# Reshaping a helical minibinder against RACK1

A tryptophan in a loop near the end of the target chain was the landmark of this site, lying beside a stretch of largely hydrophobic β-strands. The target was arthropod RACK1, a protein of the small ribosomal subunit, and the sequence used may represent only part of it.

Target sequence: MSTETLQLRGTLNGHNGWVTQIATNPKFPDTILSCSRDNTLIIWKLTRDDTNYGVPQKRLKGHSHFISDIVLSSDGNYALSGSWDKTLRLWDLAAGKTTRRFEDHTKDVLSVAFSVDNRQIVSSSRDKTIKLWNTLAHCKFTIVVSCTWQFLVR

Starting minibinder, 89 residues: SSSSIKEEAAREMLKVAKEAIFKQLEQMMEIFKKEIRKNISGRSGGLSDEEKEELMRDMMVLYALAKKMAIKQAQTEMEELELELQQMQ

Predicted complex (target, then binder):
Amino acid sequence: MSTETLQLRGTLNGHNGWVTQIATNPKFPDTILSCSRDNTLIIWKLTRDDTNYGVPQKRLKGHSHFISDIVLSSDGNYALSGSWDKTLRLWDLAAGKTTRRFEDHTKDVLSVAFSVDNRQIVSSSRDKTIKLWNTLAHCKFTIVVSCTWQFLVR
Amino acid sequence: SSSSIKEEAAREMLKVAKEAIFKQLEQMMEIFKKEIRKNISGRSGGLSDEEKEELMRDMMVLYALAKKMAIKQAQTEMEELELELQQMQ
């Protein structure tokens, strides 16, 4: 029997809708961030015991529709989320608050990413655009994707 | 058997669907390249050398992250198709 077989270690219960993405940071191996179609993100602390594998630390509210994607900054202090409410949000994880709201997309935001240096952000949307932003929520560039990007998202 | 024939037909349909996903990824990569070139040419007139270098850096970041996003989404859809095939068996 291979020791590389995946084994269920526990279940983290807290979202009231589909979990759409999970983000982790190797610098904080006991912390997981999840986002959901219940319009929230949850920060989890893994306890790894047999009865409770992890506990919810904070629930991050602010988006008014499904959250489609989430990523962590490389320093683990911030998260970036994209939502069907047409916005991205940058979250200060220690404070549990939105620090920036990115508003320019005209339809659902489907995917988000930080640049390697965390100074720039790229987002994709059902509005058939991909946008480059700085971390102060200024949209620097928009490219139009004429074929439907959403075939790849679902 | 009719069950075996249905399974073969389902595998062929999923193969065609996977090929369509790959073709769409290739088309999207060409669109990214075209739009990047268009933005460079449309914005570079009247820029200093320093401004042109910053434009190129920004466009390279945009392309790299857009490519990463497109590849990840194509991989996700391929995995979903593979799971559908397993459920048919």

Every structure here, and every gain, loss or unchanged result, was a computational estimate rather than a measurement.

The starting binder used two helices. On helix 1, Met28 met the target's Trp149, while Phe32, Glu35 and Arg43 lay along target Val145, Ile143 and Phe141. Helix 2 set Leu62, Leu65 and Met69 around target Val122. Each variant was made from the incumbent, the best design at that point, and compared with it. Edits always refer to the binder.

## 1. Ile21Thr + Arg43Tyr + Leu62Ile

Ile21Thr + Arg43Tyr + Leu62Ile was predicted to bind far worse than the start. Arg43 had rested on target Phe141 and Leu62 on target Val122 and Leu132, while Ile21 had no stable partner. A β-branched isoleucine may fit position 62 poorly, but the variant could not be placed reliably, and any of the edits could have been responsible.

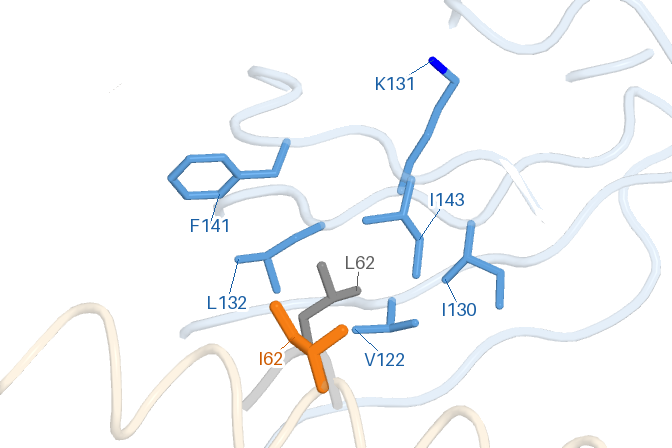
Leu62Ile overlaid on the incumbent's pose, with the old side chain in gray, the new in orange, and target residues including Val122 and Leu132 in blue. In every panel, a dashed line is a polar contact in that particular model; the text counts only contacts that most of the models share.

## 2. Ile36Val + Gln73Ile

By the model, Ile36Val + Gln73Ile was less likely to bind. Ile36 had only grazed target Ile143, as Gln73 had target Trp149. Such marginal contacts did not explain the loss, and no dependable complex emerged.

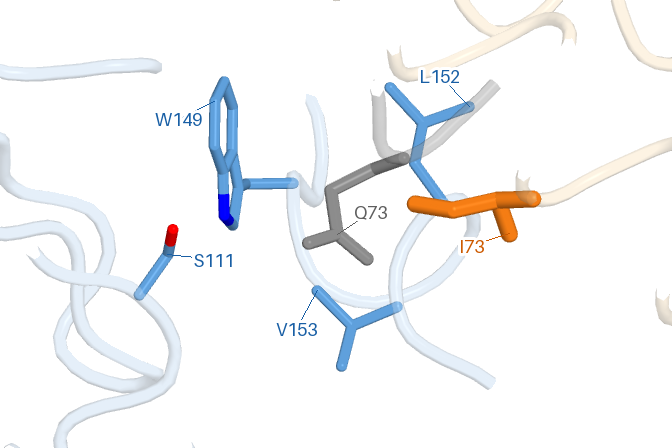
Gln73Ile superposed on the incumbent's pose, near target Ser111, Trp149 and Leu152.

## 3. Met69Thr + Gln73Ile

Met69Thr + Gln73Ile was expected to reduce affinity. Met69 had stretched across target Ser111, Val112 and Ala113 to Val122 and Ser123. Threonine has much less reach, and in this background isoleucine at 73 apparently did not compensate, though the new contacts were too uncertain to read.

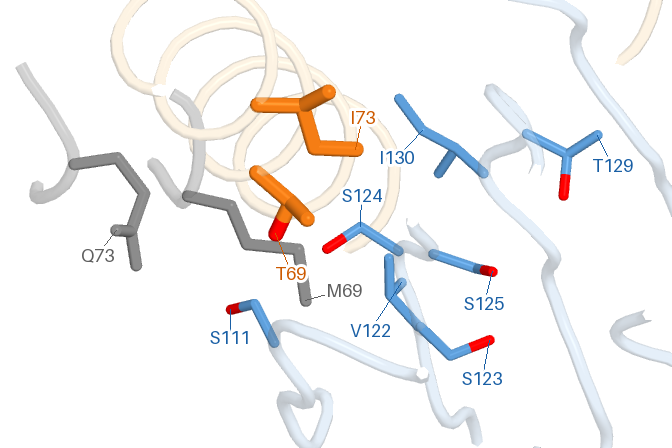
Met69Thr + Gln73Ile with target Ser111, Val122 and Ser124.

## 4. Gln24Arg + Asp58Glu + Ala66Ile

Predicted binding worsened with Gln24Arg + Asp58Glu + Ala66Ile. Asp58 had formed a salt bridge with target Lys140, Ala66 had sat against target Ile130, and Gln24 had made no lasting contact. Glutamate keeps the charge but moves it outward, and isoleucine might crowd the strand. Without a trustworthy pose, both ideas remained conjecture.

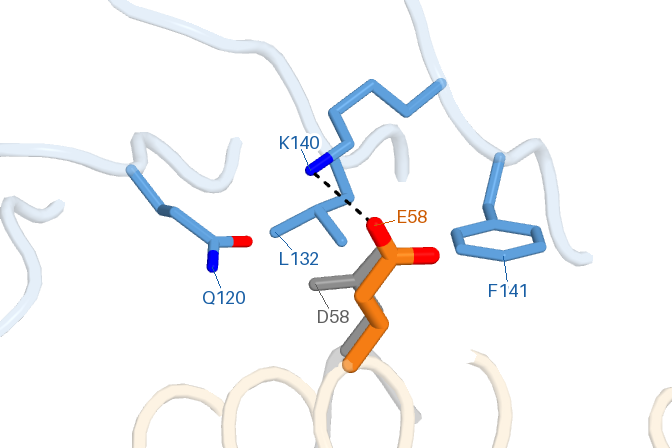
Asp58Glu among target Gln120, Leu132, Lys140 and Phe141.

## 5. Glu35Asp + Ile36Phe

The Glu35Asp + Ile36Phe variant was predicted to bind worse, leaving the start as incumbent. Glu35 had leaned on target Ile143, which Ile36 just reached. Shortening one side chain while enlarging its neighbour may have spoiled that fit, although the model settled on no clear arrangement.

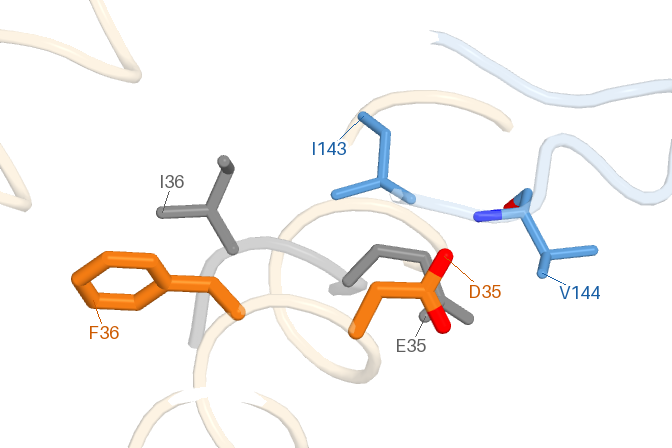
Glu35Asp + Ile36Phe laid onto the incumbent's pose beside target Ile143 and Val144.

## 6. Leu55Met + Gln73Ser

Leu55Met + Gln73Ser was expected to enhance affinity, and both edits were carried forward. Met55 lay on target Phe141, as the leucine had. Ser73 exchanged glutamine's glancing touch on target Trp149 for contact with target Phe151 and a hydrogen bond to its backbone.

The binder also shifted, bringing Phe32 and Asn39 onto target Ile143, and Leu65 onto target Ala113. A shorter residue at 73 may have let the helices settle differently, but neither edit was tested alone.

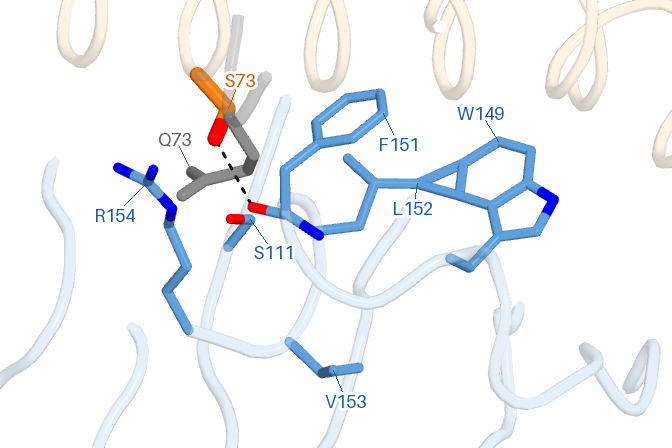
Gln73Ser beside target Trp149, Phe151 and Leu152.

## 7. Ser41Glu + Met69Thr

With Ser41Glu + Met69Thr, the design was predicted to bind far worse than the new incumbent. Ser41 had no regular target contact, whereas Met69 had bridged target Ser111, Val112, Ala113 and Val122. Losing that coverage in this setting was the likelier cause, though the variant's placement was unresolved.

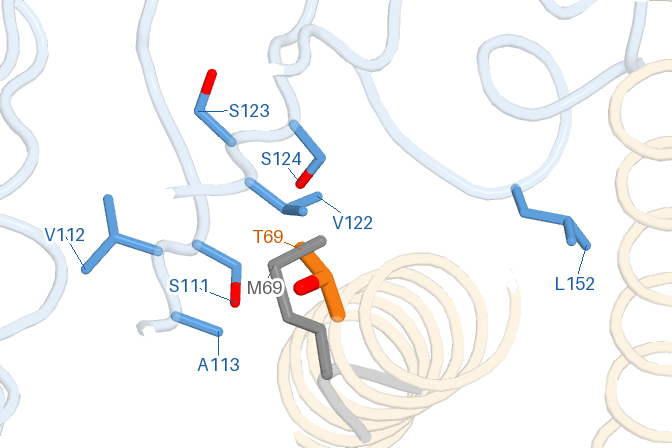
Met69Thr facing target Ser111, Val112, Ala113 and Val122.

## 8. Leu25Gly + Leu62Asp

Leu25Gly + Leu62Asp made binding far less likely in the model. Leu62 had nestled against target Val122 and Ile143, and Leu25 had brushed target Phe151. No credible complex remained. Burying a carboxylate among hydrophobic side chains is costly, and glycine tends to loosen a helix, so either edit could have hurt.

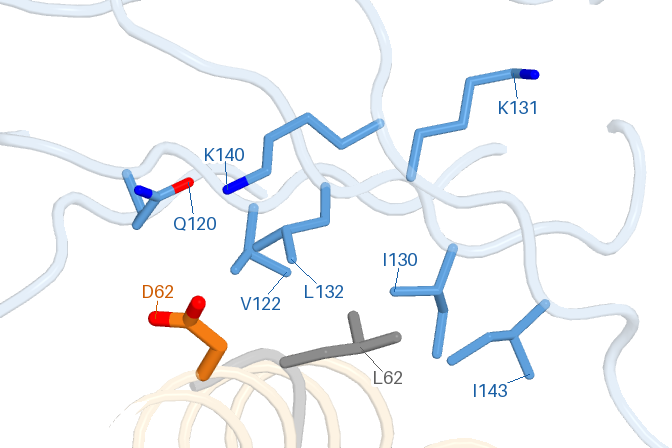
Leu62Asp near target Val122, Leu132 and Ile143.

## 9. Phe32Met + Leu62Met

Phe32Met + Leu62Met left predicted affinity about the same and was not adopted. Met32 kept target Ile130, Ile143 and Val145 but lost Trp149. Met62 held the leucine's contacts and extended to target Ile130, Leu132 and Phe141. Elsewhere, binder Lys72 lost its salt bridge to target Asp69. Gains and losses may have cancelled, suggesting that this patch tolerated flexible hydrophobic replacements.

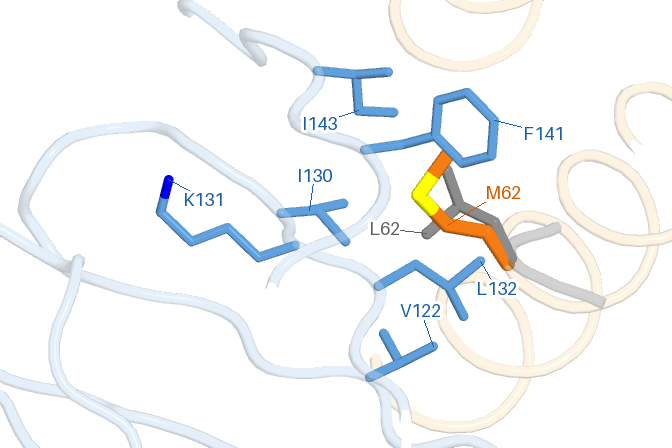
Leu62Met with target Val122, Ile130, Leu132, Phe141 and Ile143.

## 10. Phe32Tyr + Leu65Ile + Glu77Asp

A drop in affinity was expected from Phe32Tyr + Leu65Ile + Glu77Asp. In a shifted pose, Tyr32 lacked the phenylalanine's contacts with target Ile143 and Trp149, and Ile65 no longer reached target Ala113 or Phe114. Asp77 kept the salt bridge to target Arg154 but ceased to lie against it. Together, these conservative edits appeared to thin the packing on both helices.

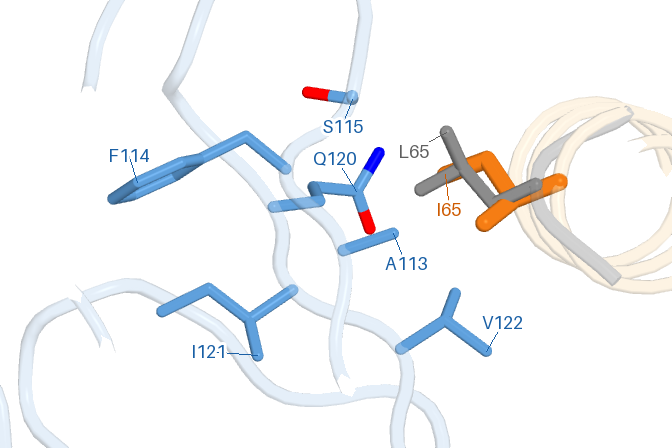
Leu65Ile beside target Ala113, Phe114, Ser115 and Val122.

## 11. Ile31Glu + Val61Thr + Ala66Gly

Ile31Glu + Val61Thr + Ala66Gly was predicted to bind better and became the incumbent. Ile31 had hardly reached the target loop, whereas Glu31 lay against its Val145 and Ser146 and hydrogen-bonded to the serine's backbone and side chain. Thr61 kept valine's contact with target Gln120 and added a hydrogen bond, and binder Asp58 gained one to the same glutamine.

Gly66, like the alanine just before it, only skimmed the surface, and Ser73 lost its backbone hydrogen bond. Matching polar groups at the rim plausibly drove the gain, though the contributions could not be separated.

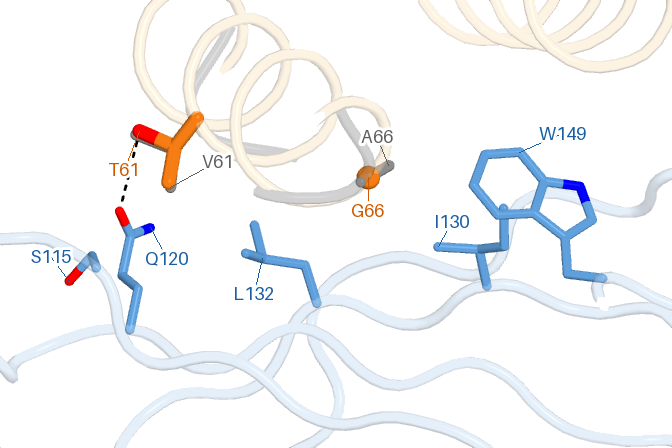
Val61Thr + Ala66Gly with target Gln120, Ile130 and Trp149.

## 12. Gln24Ile + Phe32His

Gln24Ile + Phe32His was expected to reduce affinity sharply. Gln24 had rested on target Phe151, and Phe32 had linked target Ile130, Ile143 and Trp149. Histidine's smaller, more polar ring probably suited that greasy patch poorly, but there was no reliable structure to confirm it.

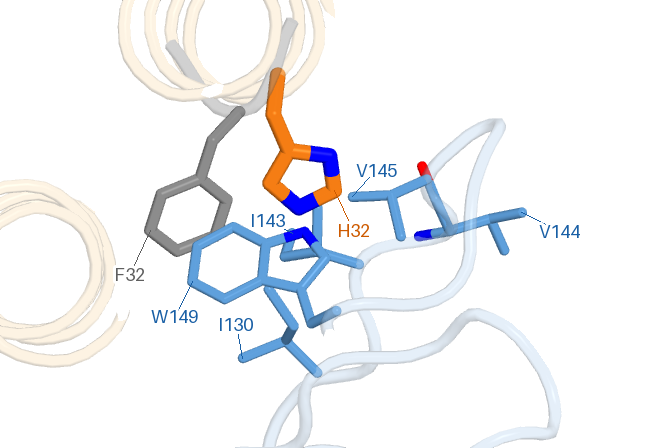
Phe32His overlaid on the incumbent's pose among target Ile130, Ile143 and Trp149.

## 13. Ala20Leu + Ala70Gly

The model rated Ala20Leu + Ala70Gly far less likely to bind. Ala20 had lightly touched target Val153, and Ala70 had sat against target Trp149. Glycine removes the methyl group and may have weakened a helix already carrying Gly66, while leucine could have crowded the target's tail. The variant's binding mode stayed undefined.

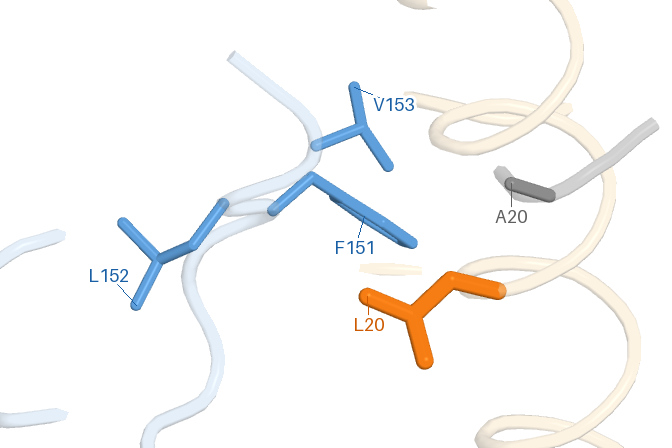
Ala20Leu superposed on the incumbent's pose near target Phe151, Leu152 and Val153.

## 14. Met28Lys + Leu81Gln

Much worse binding was predicted for Met28Lys + Leu81Gln. Met28 had lain against target Trp149 and Phe151, while Leu81 had no consistent partner. Lysine can pair with aromatic rings, but desolvating its charge may have cost too much here. No convincing pose was available to check this.

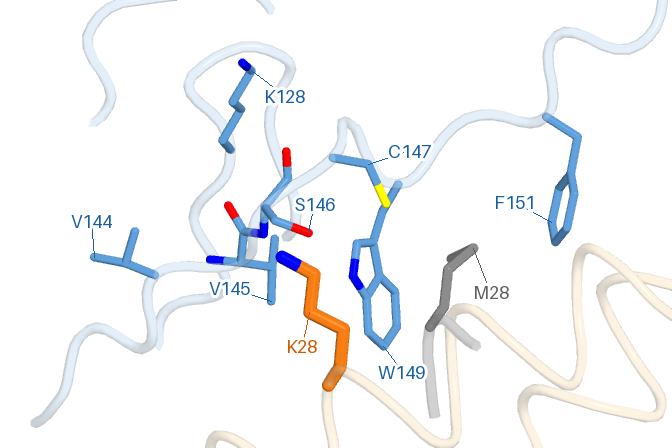
Met28Lys laid onto the incumbent's pose, with target Val145, Trp149 and Phe151.

## 15. Glu35Gln + Ala74Ser

Glu35Gln + Ala74Ser lowered the expected affinity and was dropped. Glu35 had pressed on target Ile143, which Gln35 scarcely reached. Ser74 gave up alanine's contact with target Phe151, and binder Ile21 and Leu25 also lost that ring. A hydroxyl may have disturbed this small hydrophobic cluster, although the loosening at 35 could also have mattered.

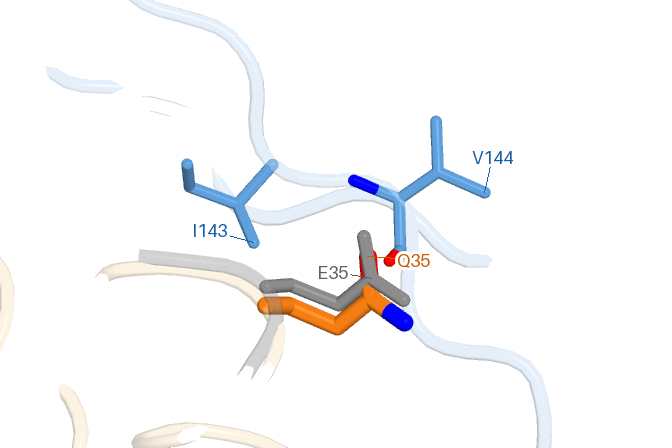
Glu35Gln next to target Ile143 and Val144.

## 16. Gln27Ala + Glu77Lys

Gln27Ala + Glu77Lys was more likely to bind, by the model, and took over as incumbent. Position 27 had no persistent contact before or after. Lys77 stayed on target Phe151 but forfeited glutamate's salt bridge to target Arg154, while binder Leu81 gained target Val153. The contacts did not readily explain the improvement, though alanine's preference for helices may have helped.

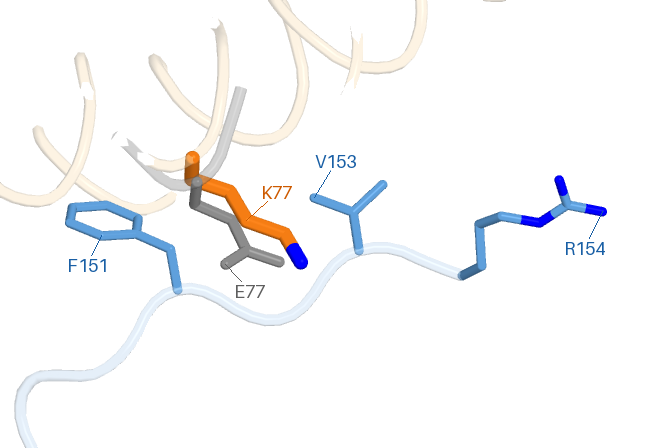
Glu77Lys with target Phe151, Val153 and Arg154.

## 17. Ala17Gln + Met69Thr + Ser73Ile

Ala17Gln + Met69Thr + Ser73Ile was predicted to bind better, and all three edits were kept. Thr69 retained target Ser111 and Val112, gave up methionine's other contacts and hydrogen-bonded to target Ser124. Where Ser73 had met target Phe151, Ile73 fitted against target Leu110, Ser111, Trp149 and Leu152. Gln17 lost alanine's faint touch on target Val153, while binder Ala27, Met28 and Glu31 engaged target Thr148.

The same Thr69 and Ile73 pair had fared worse in variant 3. The intervening edits, or Gln17, presumably allowed a seating in which the pair could be useful.

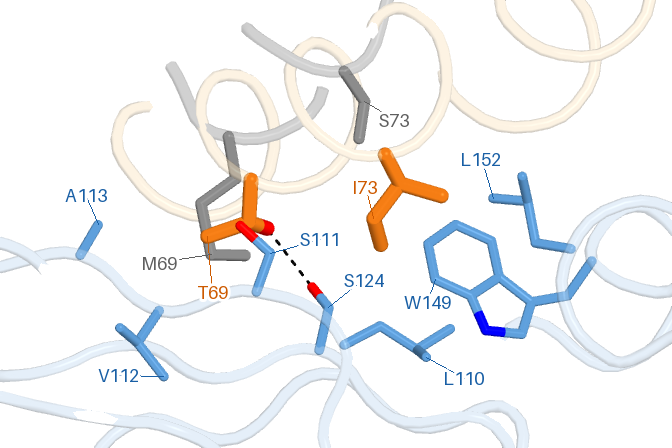
Met69Thr + Ser73Ile among target Leu110, Ser111, Ser124, Trp149 and Leu152.

## 18. Met28Ala + Asn39Met

A large loss of affinity was expected from Met28Ala + Asn39Met, so the incumbent stood. Ala28 still touched target Thr148 and Trp149 but fell short of Val145. Met39 kept target Ile143 and added Phe141. Lost bulk at 28 seemed the likelier cause, although these modest contact changes hardly accounted for so large a drop.

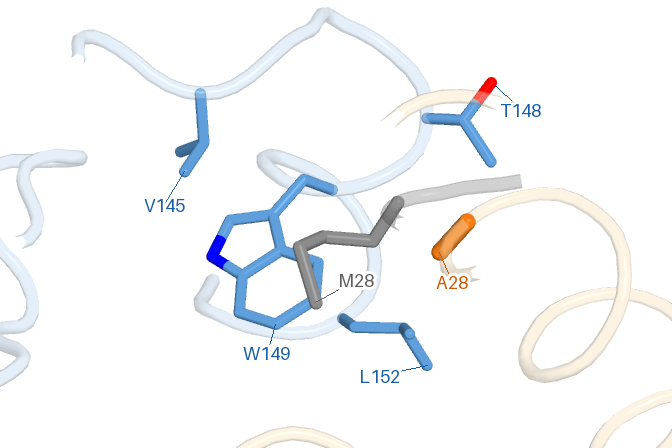
Met28Ala near target Val145, Thr148 and Trp149.

## The final design and what the target wants

Variant 17 was the overall best, predicted to bind far better than the start and with a confidently modelled interface. Relative to the start, it carried Ala17Gln + Gln27Ala + Ile31Glu + Leu55Met + Val61Thr + Ala66Gly + Met69Thr + Gln73Ile + Glu77Lys.

Final sequence: SSSSIKEEAAREMLKVQKEAIFKQLEAMMEEFKKEIRKNISGRSGGLSDEEKEEMMRDMMTLYALGKKTAIKIAQTKMEELELELQQMQ

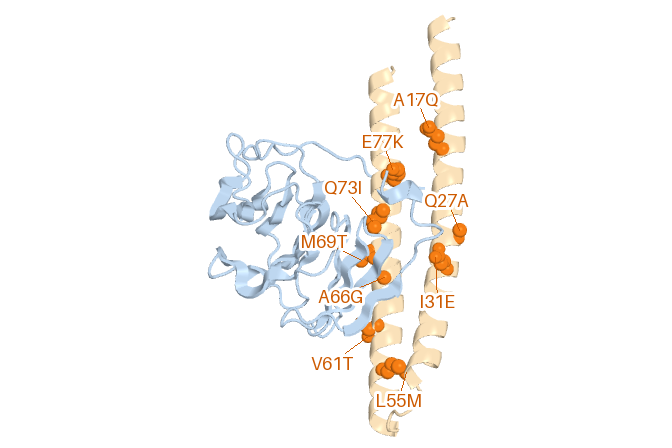
The whole final complex, with the target in pale blue, the binder in pale orange and side chains that differ from the start as orange spheres.

The predictions favored a hydrophobic core shared between the binder's helices. Met28 supplied a long, uncharged side chain against target Trp149, and Phe32 covered target Ile130 and Ile143. Leu62 and Leu65 lay over target Val122, and methionines at 32 and 62 were tolerated together. Small residues suited 66 and 70, with alanine retained at 70 against the tryptophan.

Around that core, the model preferred matched polar partners: Glu31 for the target backbone from Ser146 to Thr148, Asp58 and Thr61 for target Gln120, and salt bridges from Asp58 and Lys72 to target Lys140 and Asp69, respectively. Thr69 with Ile73 was favored only in the later background.

Because edits always came in groups, the warnings are inferences. The predictions argued against charge at 28 or 62, polar rings at 32, β-branching at 62 or 65, trimming 28 or 70, and shortening Met69 without a supporting change in its surroundings.